The surface this binder covers on the DUF2513 domain-containing protein is mostly helical, with a short loop near the N terminus, and it carries a mix of charged, polar and nonpolar side chains. The binder is a helical miniprotein of 66 residues.

Target sequence: MSEIIENISFQEYCLTRNRVAILLNILGKEHKKDTTQEKLIISDFFLKFPELISDEIELGRFDIKYSYFHWKPNYKLYNAVLADLLARNIITFNSLNNRYFITDKGEKFVIELFSEEGIDWSKILQSCDFIVSKVLNKTVSAGQTMIQSKLDCIRGN

Starting binder: GMTKLEKIIKKYFNKLEDLAEFTANALKYNDKTPEEIKALLEHVARDGKKIIEQWKQALKEWAEEQ

Co-folded model of the target and the binder:
Amino acid sequence: MSEIIENISFQEYCLTRNRVAILLNILGKEHKKDTTQEKLIISDFFLKFPELISDEIELGRFDIKYSYFHWKPNYKLYNAVLADLLARNIITFNSLNNRYFITDKGEKFVIELFSEEGIDWSKILQSCDFIVSKVLNKTVSAGQTMIQSKLDCIRGN
Amino acid sequence: GMTKLEKIIKKYFNKLEDLAEFTANALKYNDKTPEEIKALLEHVARDGKKIIEQWKQALKEWAEEQ
């Protein structure tokens, strides 16, 4: 098995950080969802690729470009993103249950993103709704299997 | 509220802070050879130059509106 040596681009870092903050903001400062690092990584797959939420997928832009893509989380990216959000007090971490939560400062951070970034909020909200109802209630293994099944569908046609 | 000039300054200062945090975290969470560190820092320098040029352009546009 070859390991991909990962270079974190500045753009990918910022986009990933923003998506994680947005998801946690949607959940609120207090929730009972299993927002561990692994679950956030799985959730972010569906934030990055909202096209894969639909069960009826015609993903023309995805099919060739990702035909050899094997999903491996960029753990170094998420380590860096979560560390940044914690250091800025945008999120907080509860060590008793390993869950992440948005803070008051984080809510303000997300509001500013919506006002400055030209983000398509309808797609993000649909993705967050799917994540809350269908992803965060599953085990890590079930979530990883869900991702792989979506990718196998695209590649296997 | 904030004036347009204050918004411009905050926006681009925040972008530079983001770049600094990215750089620090990339160095902290990745084992890198000296060659890889040099490549990262060259990439960071190019991104920083781009942010500064955008800042200069935004300030020029603000000045022309006065």

Every structure here, and every gain, loss or tie, is a computational estimate and has not been measured. Each variant is made from the reference, meaning the best design so far, and compared with it. Mutations are always in the binder.

Y29Q replaces an aromatic ring on helix 1 with a polar amide. The starting design has no reliable placement on the target, so Y29 has no contacts to report. Predicted affinity stays about the same, and the start remains the reference. The variant cannot be placed reliably either, so the tie says little about what tyrosine might do in a settled interface.

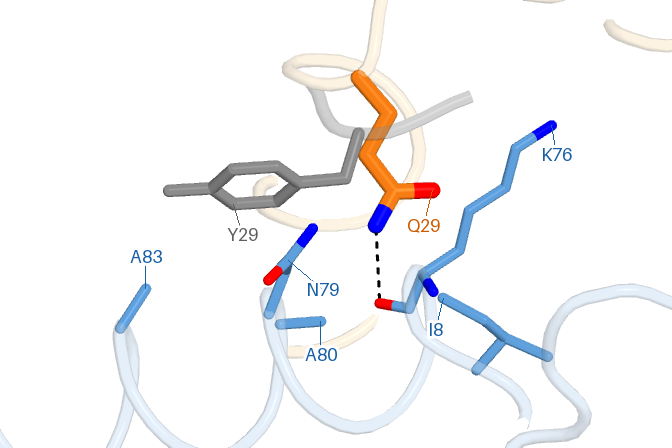
Y29Q, with the old side chain in gray, the new one in orange, and target I8, K76, N79, A80 and A83 in blue. Dashes in these pictures mark polar contacts in a single prediction; the text counts only contacts that most of the models share.

N25L swaps a small amide one turn earlier, also without assignable partners, for a hydrophobic side chain. It is predicted to impair binding. The binding mode is still unresolved, so no contact explains the drop.

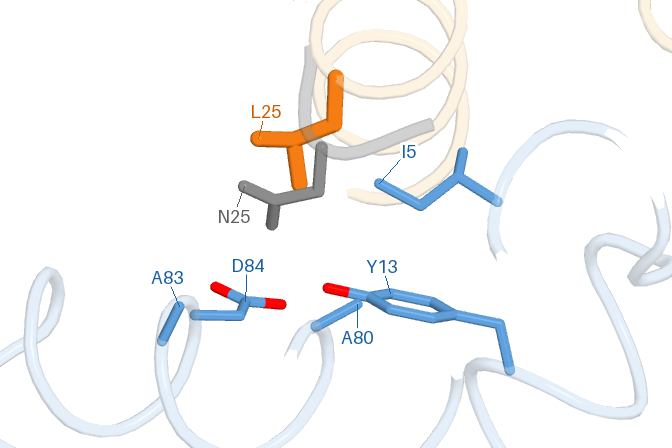
N25L with target I5, Y13, A80, A83 and D84.

N25V tries a shorter, branched hydrophobe in place of the same asparagine. This is a poorer predicted binder too, again with no settled position. Both replacements remove a group that can hydrogen bond, which may be what the site misses.

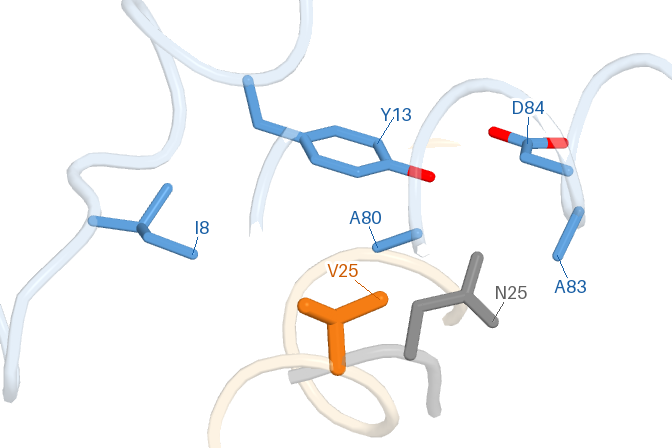
N25V with target I8, Y13, A80, A83 and D84.

F22T trades a large ring on helix 1, its partners undefined in the starting design, for a small polar residue. Predicted affinity falls. The complex remains uncertain, though losing nonpolar surface that could be buried is a plausible cost.

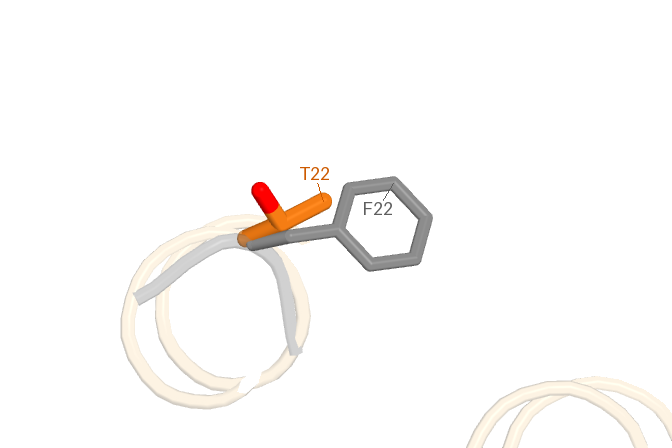
F22T, with the old binder superposed on the new pose and no target residue near enough to draw.

D18R reverses a charge on helix 1, at an aspartate whose contacts are likewise unknown. The mutation is predicted to impair binding, and the start is kept. There is no trustworthy geometry to inspect, but the result would fit a position that faces positive charge.

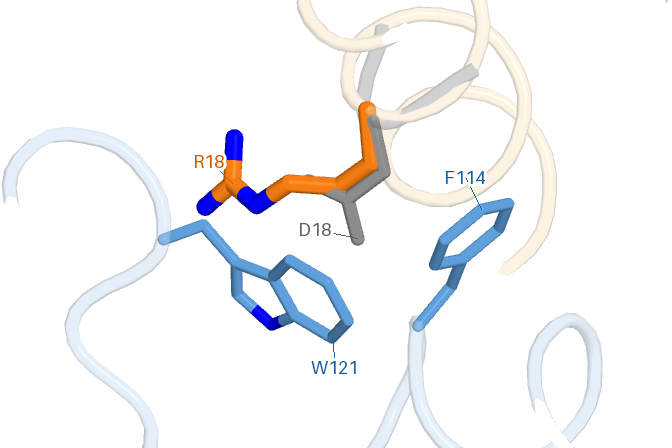
D18R, with the old binder superposed on the new pose, beside target F114 and W121.

E21F puts an aromatic ring in place of a helix 1 glutamate that has no defined partner. Predicted affinity rises sharply, and this variant becomes the reference. The binder now takes a definite position, with F21 lying against target D84 and R88. The original glutamate would probably be repelled by D84, whereas a flat, uncharged ring can cover both side chains, and arginine is a common partner for aromatic faces.

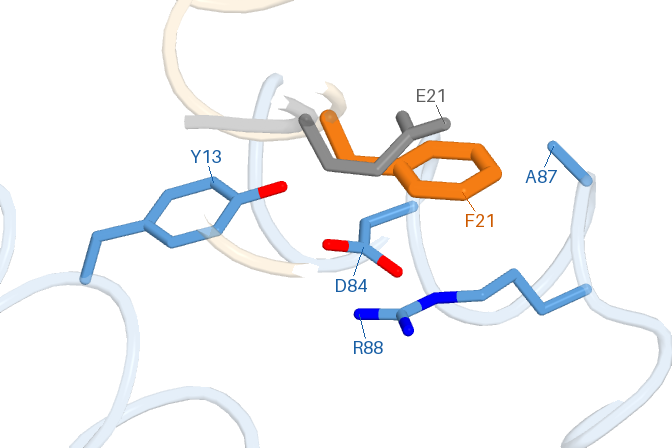
E21F with target Y13, D84, A87 and R88.

E17D/F22Q shortens the acid that forms a salt bridge with target R88 and removes the ring that rests on target I8, S9, F10 and Y13. The pair makes a far poorer predicted binder, with no dependable docking position. Losing such a broad aromatic contact is a likely cause and agrees with F22T, but this variant cannot divide the blame between its mutations.

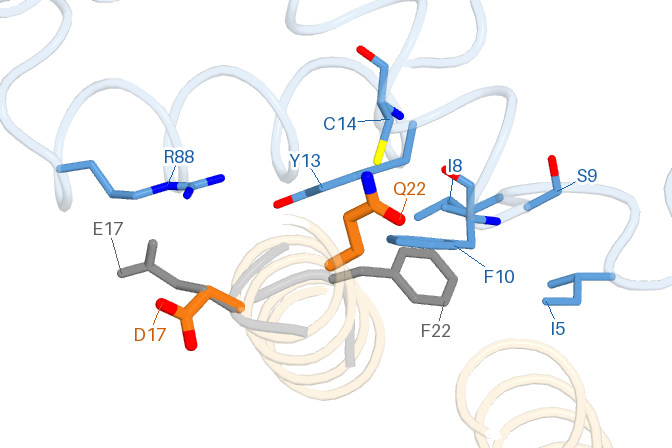
E17D/F22Q overlaid on the earlier design's pose, with target I8, S9, F10, Y13 and R88 among the residues drawn.

D18P/F21Y alters two neighbors of target R88. In the reference, binder D18 forms salt bridges with target R17 and R88 and touches F10 and C14, while binder F21 covers target D84 and R88. Predicted affinity falls steeply, and the complex is no longer well defined. Proline removes the charge and tends to disrupt a helix, and tyrosine adds a hydroxyl that needs room and a partner. Either could contribute, so tyrosine alone is not ruled out.

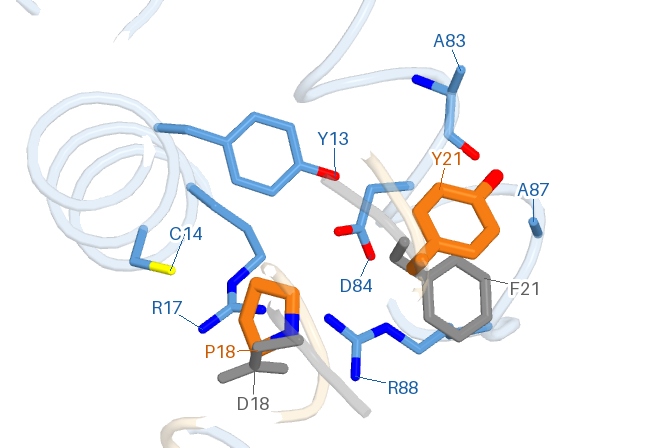
D18P/F21Y overlaid on the earlier design's pose, near target C14, R17, D84 and R88.

E17R/F21M reverses the charge paired with target R88 and exchanges the ring on target D84 and R88 for a flexible chain. Together they are predicted to impair binding. The new arginine sits close to the like charge of R88, M21 touches only D84, and binder D47 loses its contact with target F10. Repulsion and thinner packing are both reasonable explanations, and they are not separated here.

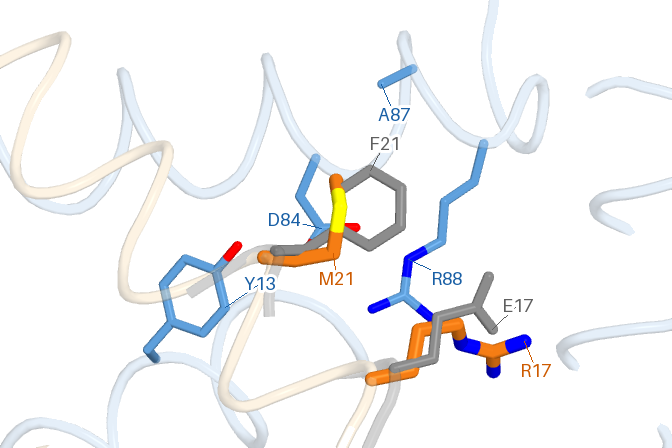
E17R/F21M with target Y13, D84, A87 and R88.

L19S places a small hydroxyl side chain where a helix 1 leucine leans on target F10. The result is a much poorer predicted binder whose position on the target is uncertain. Leucine probably supplies part of a nonpolar seat for the F10 ring, and it may also help hold the binder's helices together. Serine would do little of either.

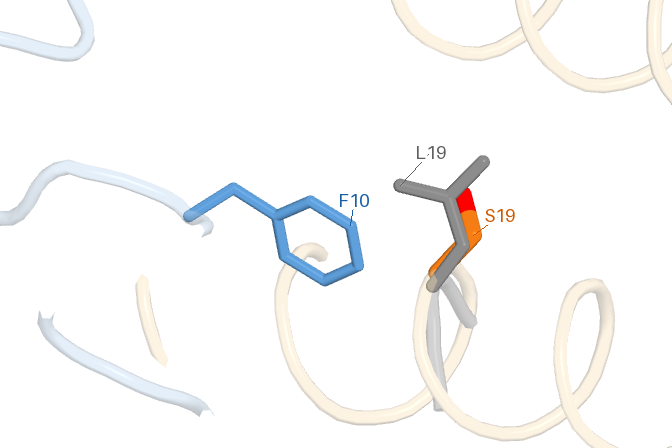
L19S beside target F10.

K15F/H43W adds an aromatic residue to each helix. K15 only grazes target F10, and H43, on helix 2, has no consistent target contact. Predicted affinity drops a long way, and no clear binding mode survives. The old contacts do not explain so large a loss, although the bulky rings might crowd the interface.

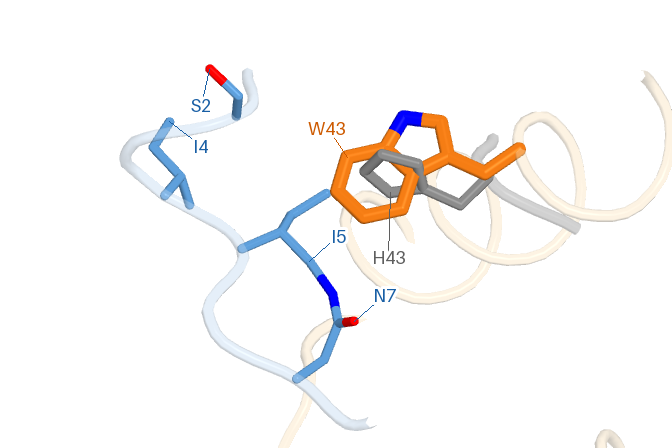
H43W with target S2, I4, I5 and N7.

D47E lengthens by one methylene a helix 2 acid that sits against target F10. It is predicted to improve binding and joins E21F in the reference. E47 still meets F10, and binder H43 now contacts target S9 and hydrogen bonds to the backbone of F10. The extra reach, or glutamate's greater preference for helices, may let helix 2 settle more closely onto this part of the target.

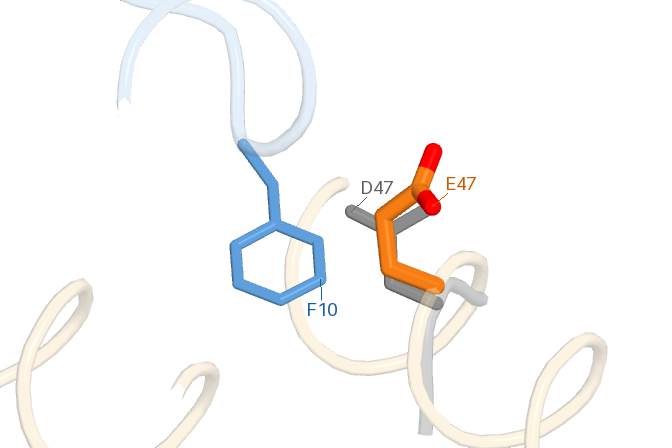
D47E beside target F10.

E17D, now on its own, shortens the salt bridge partner of target R88. Predicted affinity falls. D17 only brushes the arginine, which suggests that a negative charge here needs glutamate's length to be useful. It may therefore have contributed to the earlier E17D/F22Q loss as well.

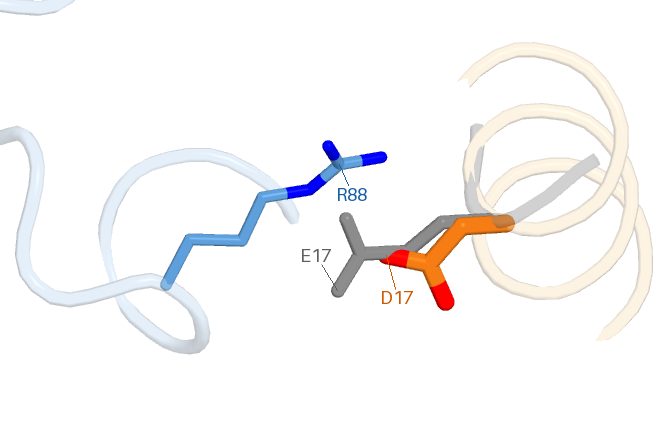
E17D beside target R88.

I51K introduces a charge on helix 2, at an isoleucine in marginal contact with target F10. It is predicted to impair binding severely. K51 touches F10 just as lightly, so the contacts offer no explanation. One possibility is that isoleucine supports the binder's own packing beside the ring, where a charge would be costly to bury.

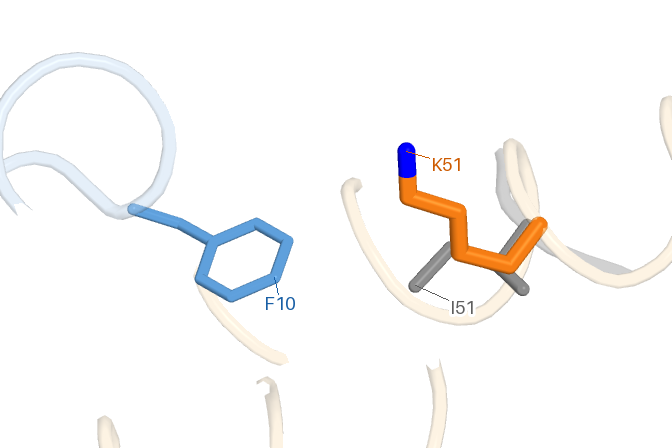
I51K beside target F10.

F22L/N25D shrinks the residue spanning target I8, S9, F10 and Y13, and puts an acid in place of the amide that hydrogen bonds to target Y13 and touches A80. This is a far poorer predicted binder, and it cannot be placed with any certainty. Leucine may not cover what the ring does, but the new charge could also account for the loss.

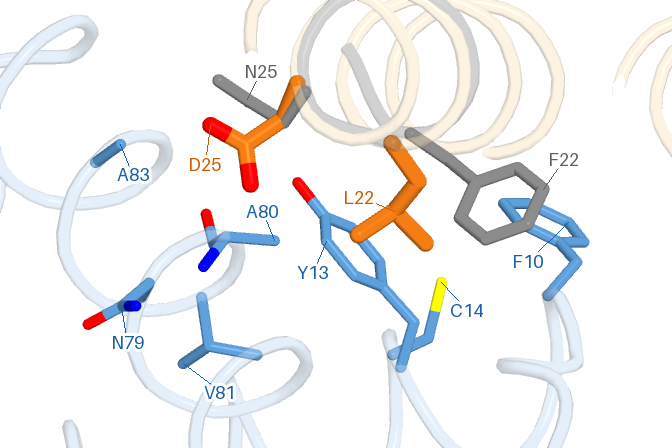
F22L/N25D overlaid on the earlier design's pose, near target F10, Y13, N79, A80 and A83.

N25D alone keeps F22 and changes just that amide next to target Y13 and A80. Predicted affinity again falls sharply. D25 stays against A80 but loses the hydrogen bond, and binder Y29 comes away from target N79, A80 and A83. Aspartate has nearly the shape of asparagine, so the likely trouble is a charge that cannot donate a hydrogen bond, close to target D84. With this mutation so damaging alone, the double variant says little about F22L.

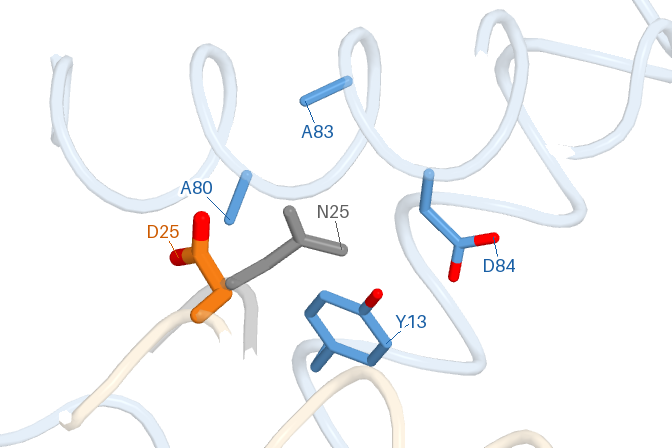
N25D with target Y13, A80, A83 and D84.

N30I/D31A changes the end of helix 1 and the following loop, where N30 rests on target K76 and D31 just reaches it. The variant is a better predicted binder, and both mutations are carried forward. I30 contacts target I8, K76 and A80, while A31 has no lasting contact. Binder N25 gains packing on target D84 but loses its hydrogen bond to Y13, and binder F22 lets go of target I8. Wider nonpolar coverage by I30 is a plausible reason, though A31 may contribute. The N25 hydrogen bond is apparently dispensable.

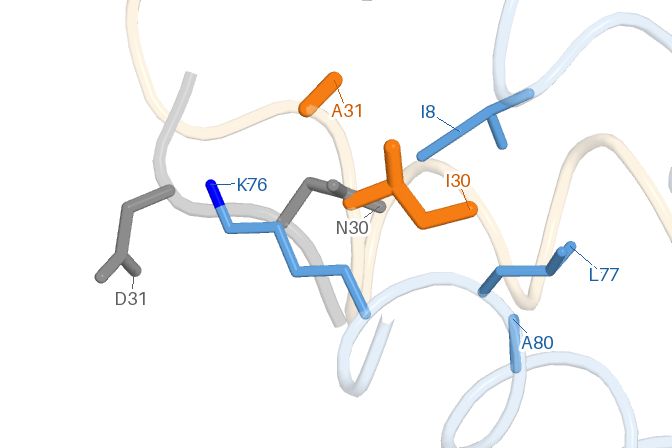
N30I/D31A with target I8, K76, L77 and A80.

I30E/A39M puts an acid at the position touching target I8, K76 and A80, and enlarges a helix 2 alanine that makes no regular target contact. Predicted affinity is essentially unchanged, so the reference stands. E30 keeps those partners and adds target L77, while M39 stays off the interface. Binder F22 regains target I8, and binder N25 trades target D84 for its hydrogen bond to Y13. Unless the mutations offset each other, position 30 need not be hydrophobic, perhaps because glutamate's methylenes can pack while its charge is tolerated near K76.

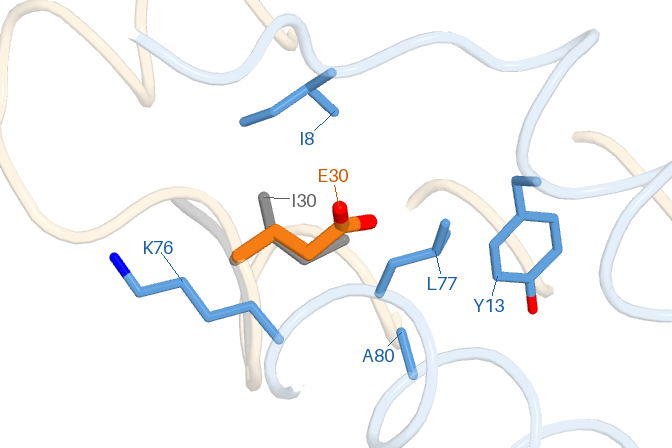
I30E with target I8, Y13, K76, L77 and A80.

E47H replaces the helix 2 glutamate lying on target F10 with an imidazole ring. It is predicted to impair binding greatly. The binder shifts on the target, H47 meets target N79 instead, and binder H43 loses target S9. Since both acids at this position can sit against F10, histidine's shape or its lack of negative charge may fit that arrangement poorly.

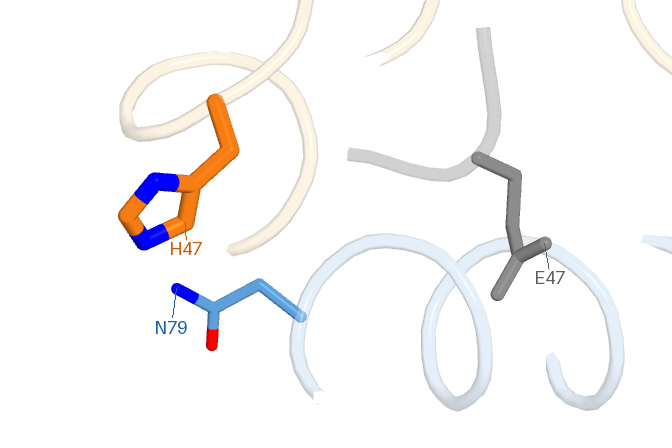
E47H, with the old binder superposed on the new pose, beside target N79.

The best design overall is E21F/N30I/D31A/D47E, a far better predicted binder than the start, with a well-defined modelled interface.

Its sequence: GMTKLEKIIKKYFNKLEDLAFFTANALKYIAKTPEEIKALLEHVAREGKKIIEQWKQALKEWAEEQ

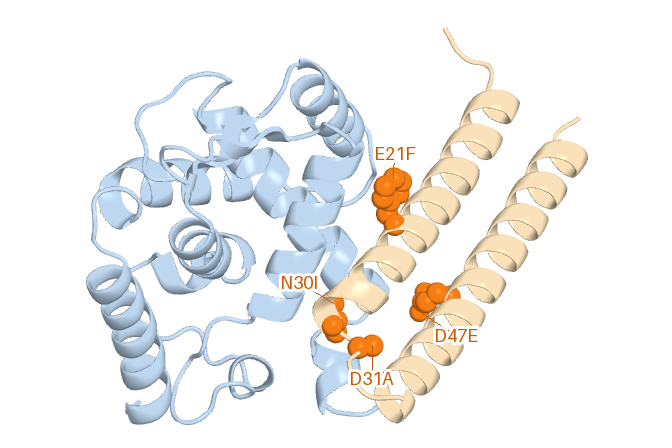
The whole final complex, with the target in pale blue, the binder in pale orange, and side chains that differ from the start as orange spheres.

For this target, the predictions favor a helix that offers acids to the arginines and nonpolar side chains to the surface beside them. Binder position 17 does best with glutamate, long enough to pair with target R88, and D18 bridges to target R17 and R88. Phenylalanine at 21, over target D84 and R88, gives the largest gain from a single mutation. Around target F10 and Y13, the favored residues are leucine at 19 and phenylalanine at 22, backed on helix 2 by glutamate at 47 and isoleucine at 51, with H43 reaching the target backbone.

Near target A80, asparagine at binder position 25 outranks every replacement tried. Binder Y29 packs alongside it, and position 30 appears to accept isoleucine or glutamate. Binder K10 also pairs with target E112, although no variant tests it. The predictions argue against positive charge at 17, 18 or 51, an acid at 21 or 25 near target D84, small polar residues at 19 or 22, and histidine at 47.